The target is a lipocalin-like domain-containing protein from Flavobacterium. The site on it spans several β-strands and their adjoining loops, and the binder is an antibody Fv.

Target sequence: MSCSESDDNSSGSNSQLVNEVKTLMASGNWRVSNYFDDVNETSNYQNFVFRFNPAVNSVSVTGGNITASGTFSVVDSASNDDSISLDADFNLNFSLPAPASLIELSDDWDILSYNNNEVNLIDVSGGNGGTDLLTFTRIP

Starting design: VH: EVQLEESGGGLVTPGGSLRLSCAASGYTSGDPFMSWVRQTPEKRLEWVAFIIAGFNFTSYPDTVKGRFTISRDDAKNTLYLQMSSLQSEDTAMYYCTRGRSISFQYWGRGTTLTVSS VL: QAVVTQESALTTSPGETVTLTCRSSTGAITDGHYPNWVQEKPDHLFTGLIGAKNNRLAGVPVRFSGSLIGGKAALTITGAQTEDEAIYFCALAVLRIWVFGGGTKLTVL

Predicted structure:
Amino acid sequence: MSCSESDDNSSGSNSQLVNEVKTLMASGNWRVSNYFDDVNETSNYQNFVFRFNPAVNSVSVTGGNITASGTFSVVDSASNDDSISLDADFNLNFSLPAPASLIELSDDWDILSYNNNEVNLIDVSGGNGGTDLLTFTRIP
Amino acid sequence: EVQLEESGGGLVTPGGSLRLSCAASGYTSGDPFMSWVRQTPEKRLEWVAFIIAGFNFTSYPDTVKGRFTISRDDAKNTLYLQMSSLQSEDTAMYYCTRGRSISFQYWGRGTTLTVSS
Amino acid sequence: QAVVTQESALTTSPGETVTLTCRSSTGAITDGHYPNWVQEKPDHLFTGLIGAKNNRLAGVPVRFSGSLIGGKAALTITGAQTEDEAIYFCALAVLRIWVFGGGTKLTVL
Repeated sequence: MSCSESDDNSSGSNSQLVNEVKTLMASGNWRVSNYFDDVNETSNYQNFVFRFNPAVNSVSVTGGNITASGTFSVVDSASNDDSISLDADFNLNFSLPAPASLIELSDDWDILSYNNNEVNLIDVSGGNGGTDLLTFTRIP
Repeated sequence: EVQLEESGGGLVTPGGSLRLSCAASGYTSGDPFMSWVRQTPEKRLEWVAFIIAGFNFTSYPDTVKGRFTISRDDAKNTLYLQMSSLQSEDTAMYYCTRGRSISFQYWGRGTTLTVSS
Repeated sequence: QAVVTQESALTTSPGETVTLTCRSSTGAITDGHYPNWVQEKPDHLFTGLIGAKNNRLAGVPVRFSGSLIGGKAALTITGAQTEDEAIYFCALAVLRIWVFGGGTKLTVL
């Protein structure tokens, strides 16, 4: 009956995915091109520019009259159970004094897909929850 | 109340093409998970296409990949399935679905596709 | 490709609690497979009951609940009604595709 909740056998494939996403986010500037939380709220983010630093687990944001910072990481999913999404989590955390709109993005996001210019994230809430969608797009 | 209505089904010879449409009415804001599901003559349900609104993300099983394309027109609140290179195995009743979460919450009444010579 | 397996038929009586199960050939079912439950009534009337993370969908009677039990997805009808006689399908997201089970015909006598 007593079984481990996780396997010790981490594979190189998950390490490669995590490193690929970290490398992707570490270069360039990023914007929110889609945010859906019951309704489309993308316009709340249209002036924000995100810069990620995975080496120190941080993210900085500038836009309008604000400068804010938070934490960012990409980690191996503890279980291999996300069958629509990839087996890595994209974690964001913003807290006061960051604006409420940035605090709203705080979550352990599942990575649905990515390419050189775009990362699509999904979060399904338990219980009575809905599904949140978030896209970061590279600013040329 | 959300209602979905499929159209465009019919009789097609093998190798033919057809486009299905699914019009939605009622309040559908916040229903980003959209799909096409078919019921075969053997009464099995088979998923054939999935799209998440607002993403450039679509997904298909290998049985239809390369032959079927799901798309949407937000201004018309309409979901499409473009089908080509049709085979007899594609004969089925085709349903569109929509859901607020990852779900097959709302279904239309279906449209029939028959592929035969 | 994964095979999703359900009981072919179950019989219950009004007022009884009945549980339908769904299993995957790939192993234990988790929330990450987004188990869904769908009801088909005569004349091809399909309605979603349970969505991802066992969420009861809007308008679905509270007697329907979804859960994970012993590595299977389960649909429980607590206090079955005669109108619950229907075919019930489960669907799982496995390896980035959706797979439906064969359906369970529930008879309520």

All structures and changes in binding here are computed, not measured. Binder residues are marked heavy or light and numbered sequentially along each chain. Each mutant is compared with the template, the best design so far.

### Heavy S29P

Will the target be bound less tightly after heavy S29P? No, about equally tightly, the prediction says. Neither serine nor proline keeps a steady hold on the target from this CDR-H1 position, and the template stays.

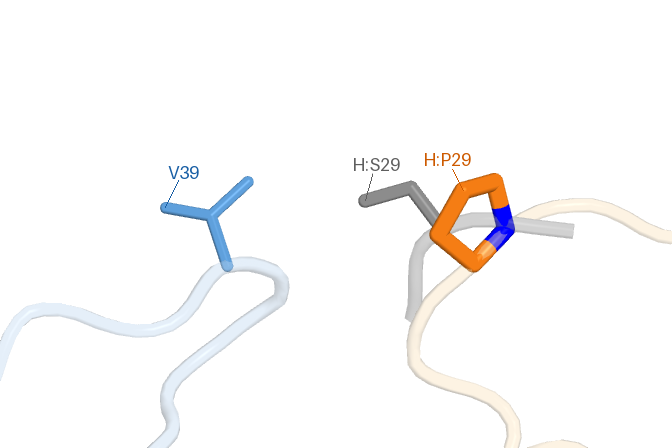
Heavy S29P with target V39, showing the old side chain in gray, the new in orange and the target in blue. Here and below, any dashes link polar atoms that lie close in one sampled model; the description keeps to bonds found in a majority of the models.

### Heavy P32I

Is it true that heavy P32I would impair recognition? No, predicted recognition improves, and this becomes the template. Both side chains rest on target F36 and L133, though isoleucine may fit this hydrophobic patch better. Nearby, heavy S29 gains a hydrogen bond to the backbone of target D38.

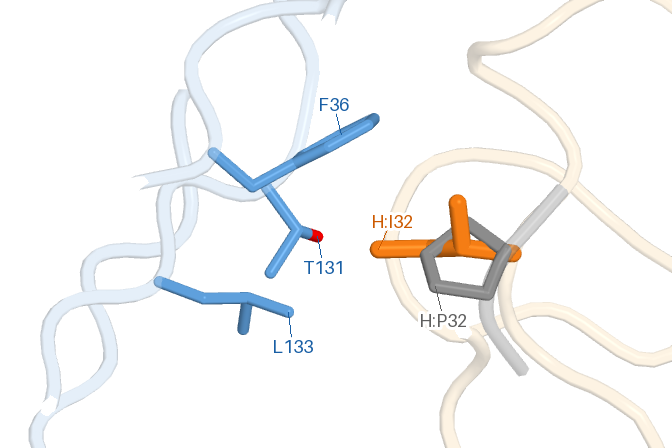
Heavy P32I with target F36, T131 and L133.

### Heavy G30R/I32R/F55I

Is heavy G30R/I32R/F55I a stronger binder than the template? No, it is predicted to be equivalent and is not kept. Heavy R30 forms a salt bridge with target D38, but heavy R32 loses target L133, and heavy I55 loses target L112 and L133. Polar gains may offset the lost hydrophobic packing.

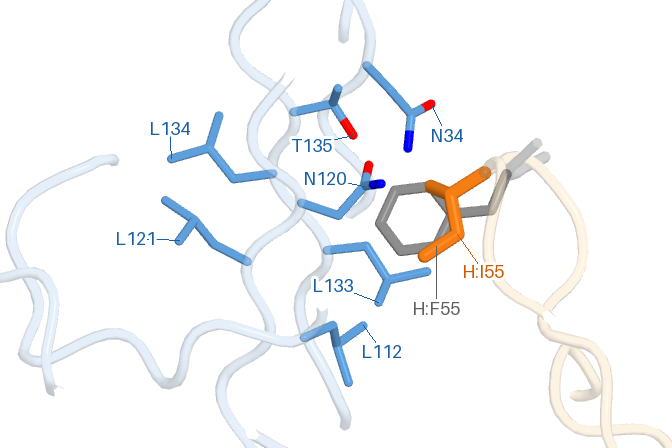
Heavy F55I with target L112, N120 and L133.

### Light A52S

Is light A52S beneficial, detrimental or neutral? Beneficial in the model, and it is carried forward. Like alanine, this CDR-L2 serine only grazes the target around V124. The benefit may be indirect, since heavy S101 gains hydrogen bonds to target G129 and T131, and light N55 to target G126.

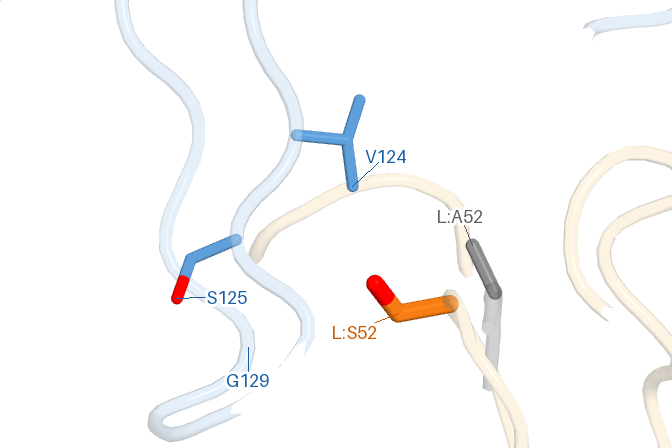
Light A52S with target V124, S125 and G129.

### Heavy S59G

Would heavy S59G be a gain or a loss for binding? Neither is predicted, so the template stands. This CDR-H2 position makes no lasting target contact with or without its hydroxyl.

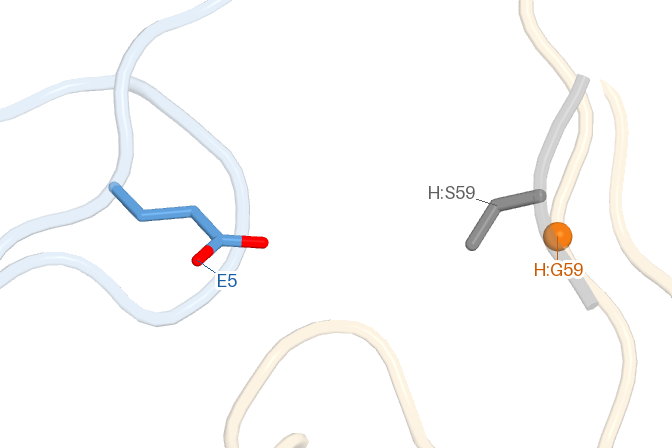
Heavy S59G with target E5.

### Heavy F33K

Will heavy F33K loosen the hold on the target? Yes, predicted binding is far weaker, and the change is dropped. Phenylalanine lies against target T131, while the lysine mutant cannot be placed reliably, leaving its contacts unknown. Burying a charge in place of an aromatic ring is one possible cause.

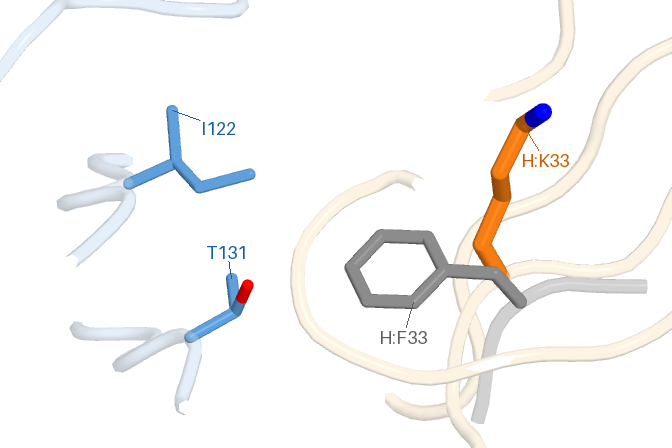
Heavy F33K with target I122 and T131.

### Heavy I52F/F55M/R100K

Would heavy I52F/F55M/R100K impair recognition? No, computed recognition improves greatly, giving a new template. Where heavy I52 reaches only target L133, phenylalanine also covers target I84, L112 and I122. Heavy M55 retains the contacts with target L112, N120 and L133, while heavy K100 gives up the salt bridge to target D38. Heavy A53 also engages target N34 and F36. Fuller coverage of the hydrophobic surface plausibly explains the gain, but no single change can be credited.

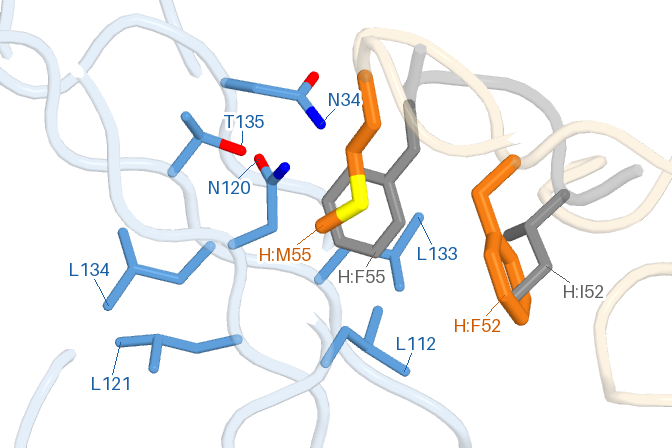
Heavy I52F/F55M with target N34, L112, N120 and L133.

### Light A93M

Does light A93M bind more strongly than the template? No, it is predicted to be far weaker and is discarded. Both residues touch target I84 and make a backbone hydrogen bond to target S83, but heavy I102 loses its contact with target I84. The longer methionine may crowd this spot.

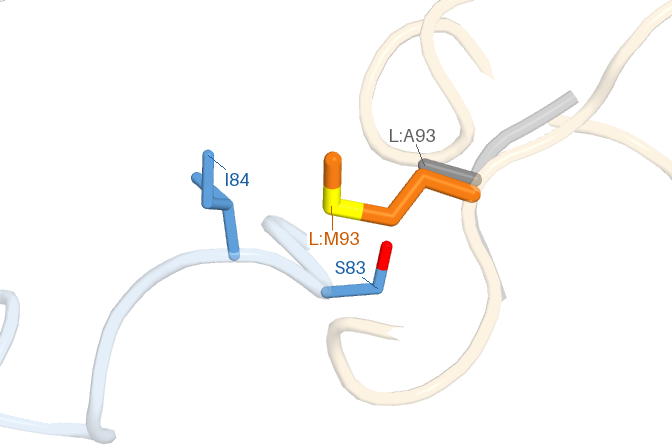
Light A93M with target S83 and I84.

### Heavy I32P with light H33K/R96Q

Is heavy I32P with light H33K/R96Q helpful, harmful or neutral? Very harmful to predicted binding, so it is not kept. Proline loses isoleucine's contact with target T131, heavy F52 leaves target I84, and heavy A53 leaves target F36. Light K33 only brushes the target, and light Q96 preserves arginine's contacts, though not its charge. Looser heavy-chain packing may contribute, but the changes are not separated here.

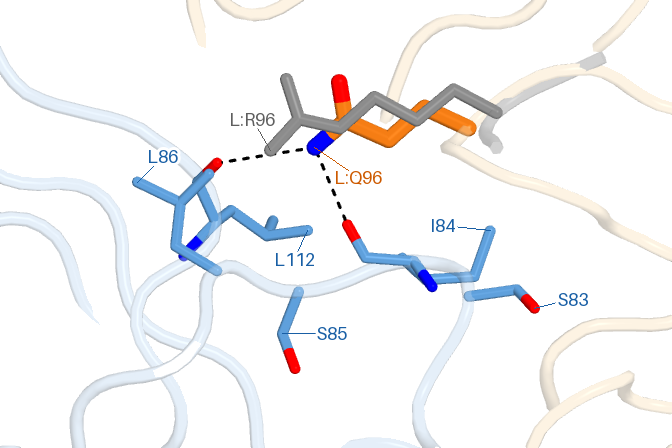
Light R96Q with target S83, I84 and L112.

### Light G32R

Does binding gain or lose from light G32R? Neither, in the model, and glycine stays. Arginine keeps the backbone hydrogen bonds to target S83 and lies along the acidic target D81 and D82, but forms no salt bridge.

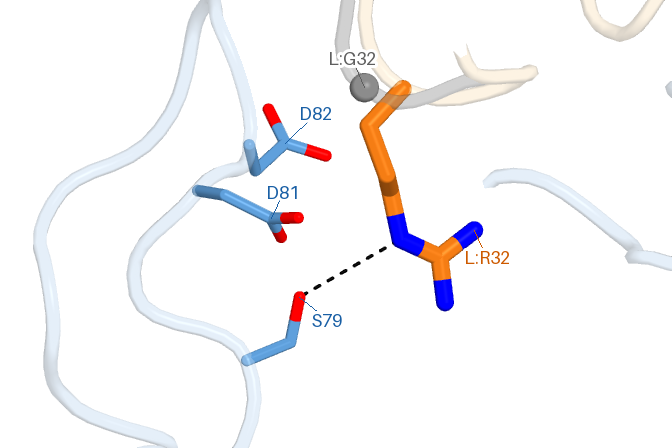
Light G32R with target S79, D81 and D82.

### Light L95I

Will the target be held less tightly after light L95I? No, predicted binding is about equal, and the template stays. Leucine skims target S83, whereas isoleucine makes a backbone-to-backbone hydrogen bond with it, to no evident benefit.

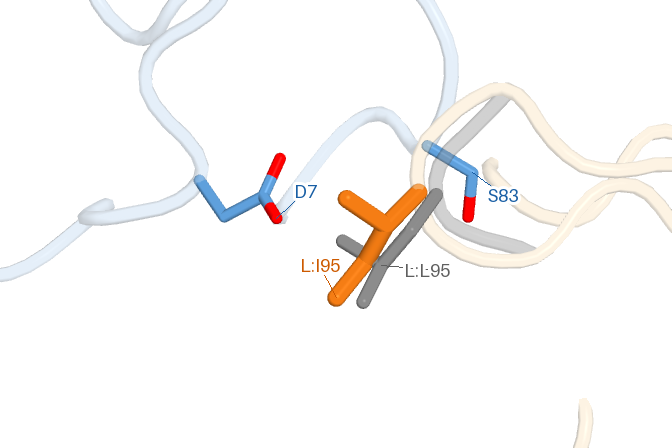
Light L95I with target D7 and S83.

### Light L95G

Is it true that light L95G would impair recognition? No, it is expected to improve, and glycine joins the template. Contact with target S83 remains marginal, while light S52 engages target G129 and light N55 settles against target N128. Glycine may let CDR-L3 relax and the light chain seat better.

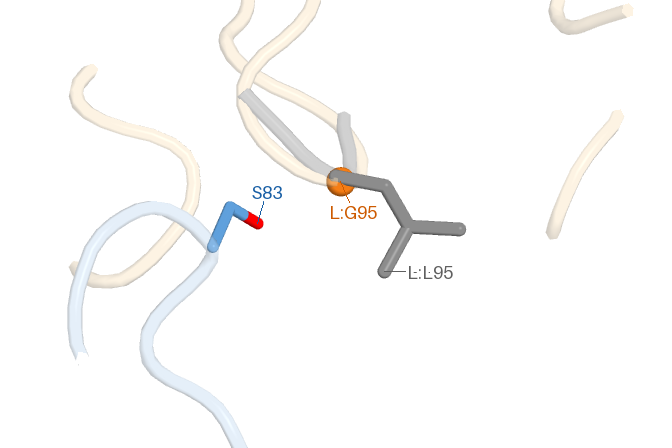
Light L95G with target S83.

### Light V94I

Is light V94I a stronger binder than the template? No, it is modelled as equivalent and is set aside. Both residues merely graze target S83, so the extra carbon probably has little to press against.

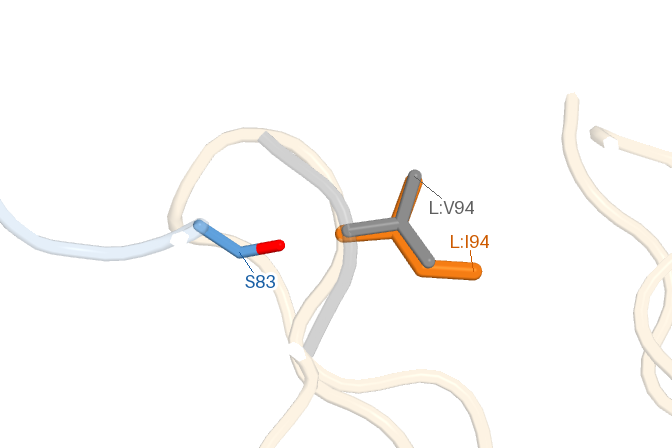
Light V94I with target S83.

### Heavy S101N

Is heavy S101N beneficial, detrimental or neutral? Detrimental to predicted binding, so serine remains. Where serine hardly reaches the target, asparagine touches target G130 and hydrogen-bonds to target T131. However, light S52 loses its grip on target G129, suggesting that the larger side chain disturbs this loop.

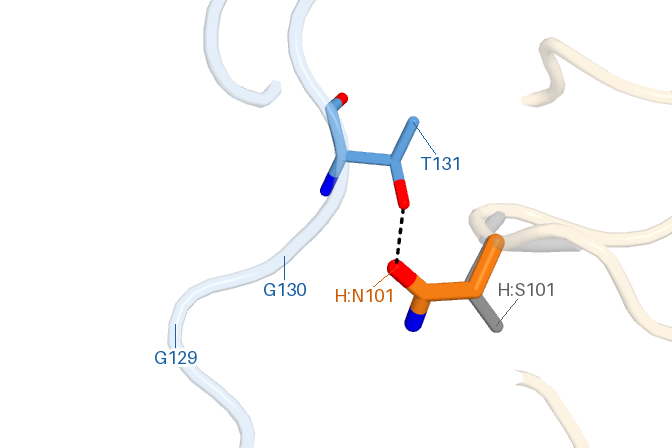
Heavy S101N with target G129, G130 and T131.

### Heavy G54Q with light G32Q/G95L

Would heavy G54Q with light G32Q/G95L be a gain or a loss? A predicted loss, and the template is unchanged. Heavy Q54 adds a hydrogen bond to target N40, and light L95 to target D82, but light Q32 loses the backbone bonds to target S83. That loss may matter, as may undoing light L95G, though neither is isolated here.

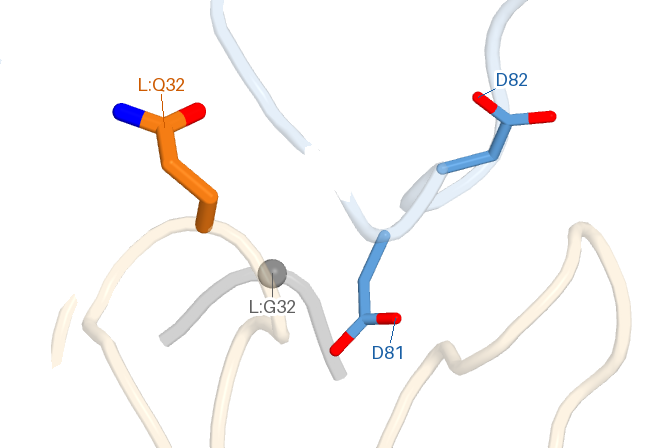
Light G32Q with target D81 and D82.

### Light H33W

Will the target be bound less tightly after light H33W? No, about as tightly in the model, and histidine stays. Histidine brushes target S83, and even the larger tryptophan only skirts target D81 and S83.

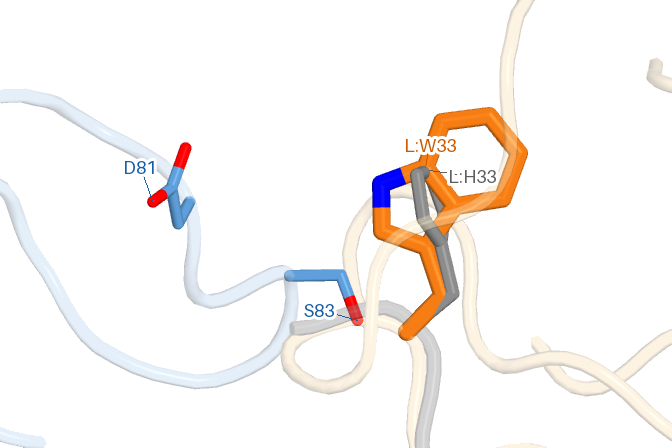
Light H33W with target D81 and S83.

### Heavy I32P

Would heavy I32P on its own impair recognition? Yes, predicted recognition suffers, and isoleucine is retained. Proline keeps target F36 and L133 but loses target T131, and heavy F52 comes off target I84. A new salt bridge between heavy K100 and target D38 apparently cannot make up for that packing.

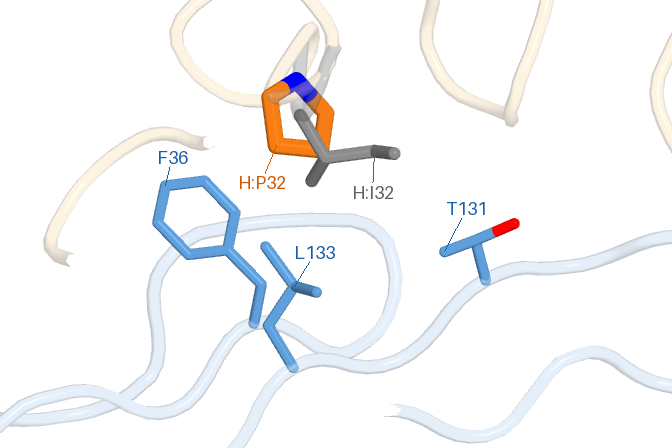
Heavy I32P with target F36, T131 and L133.

### What the target wants

The best design carries heavy P32I/I52F/F55M/R100K and light A52S/L95G. It is predicted to bind far better than the start, and its interface is modelled with confidence.

Final design: VH: EVQLEESGGGLVTPGGSLRLSCAASGYTSGDIFMSWVRQTPEKRLEWVAFIFAGMNFTSYPDTVKGRFTISRDDAKNTLYLQMSSLQSEDTAMYYCTRGKSISFQYWGRGTTLTVSS VL: QAVVTQESALTTSPGETVTLTCRSSTGAITDGHYPNWVQEKPDHLFTGLIGSKNNRLAGVPVRFSGSLIGGKAALTITGAQTEDEAIYFCALAVGRIWVFGGGTKLTVL

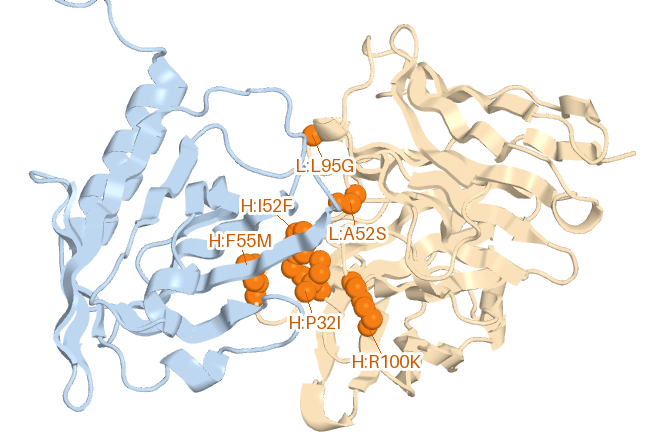
The final complex, with the target pale blue, the binder pale orange and side chains that differ from the start as orange spheres.

The predictions favor hydrophobic cover for target F36, L112, I122 and L133. Isoleucine suits heavy 32 better than proline, and aromatic heavy F52 with flexible heavy M55 does well, though these arrive together with heavy K100.

At target S83 and I84, light G32, A93 and R96 supply backbone hydrogen bonds, with packing from light Y34 and heavy I102. Small residues are favored here: alanine at light 93 and glycine at light 95. Beside the loop around target G129, the model prefers small, polar serine at both light 52 and heavy 101.

The predictions argue against lysine at heavy 33 and added bulk at light 93 or heavy 101. They offer little reward for larger side chains at the rim, or for a salt bridge to target D38 that comes with lost hydrophobic packing.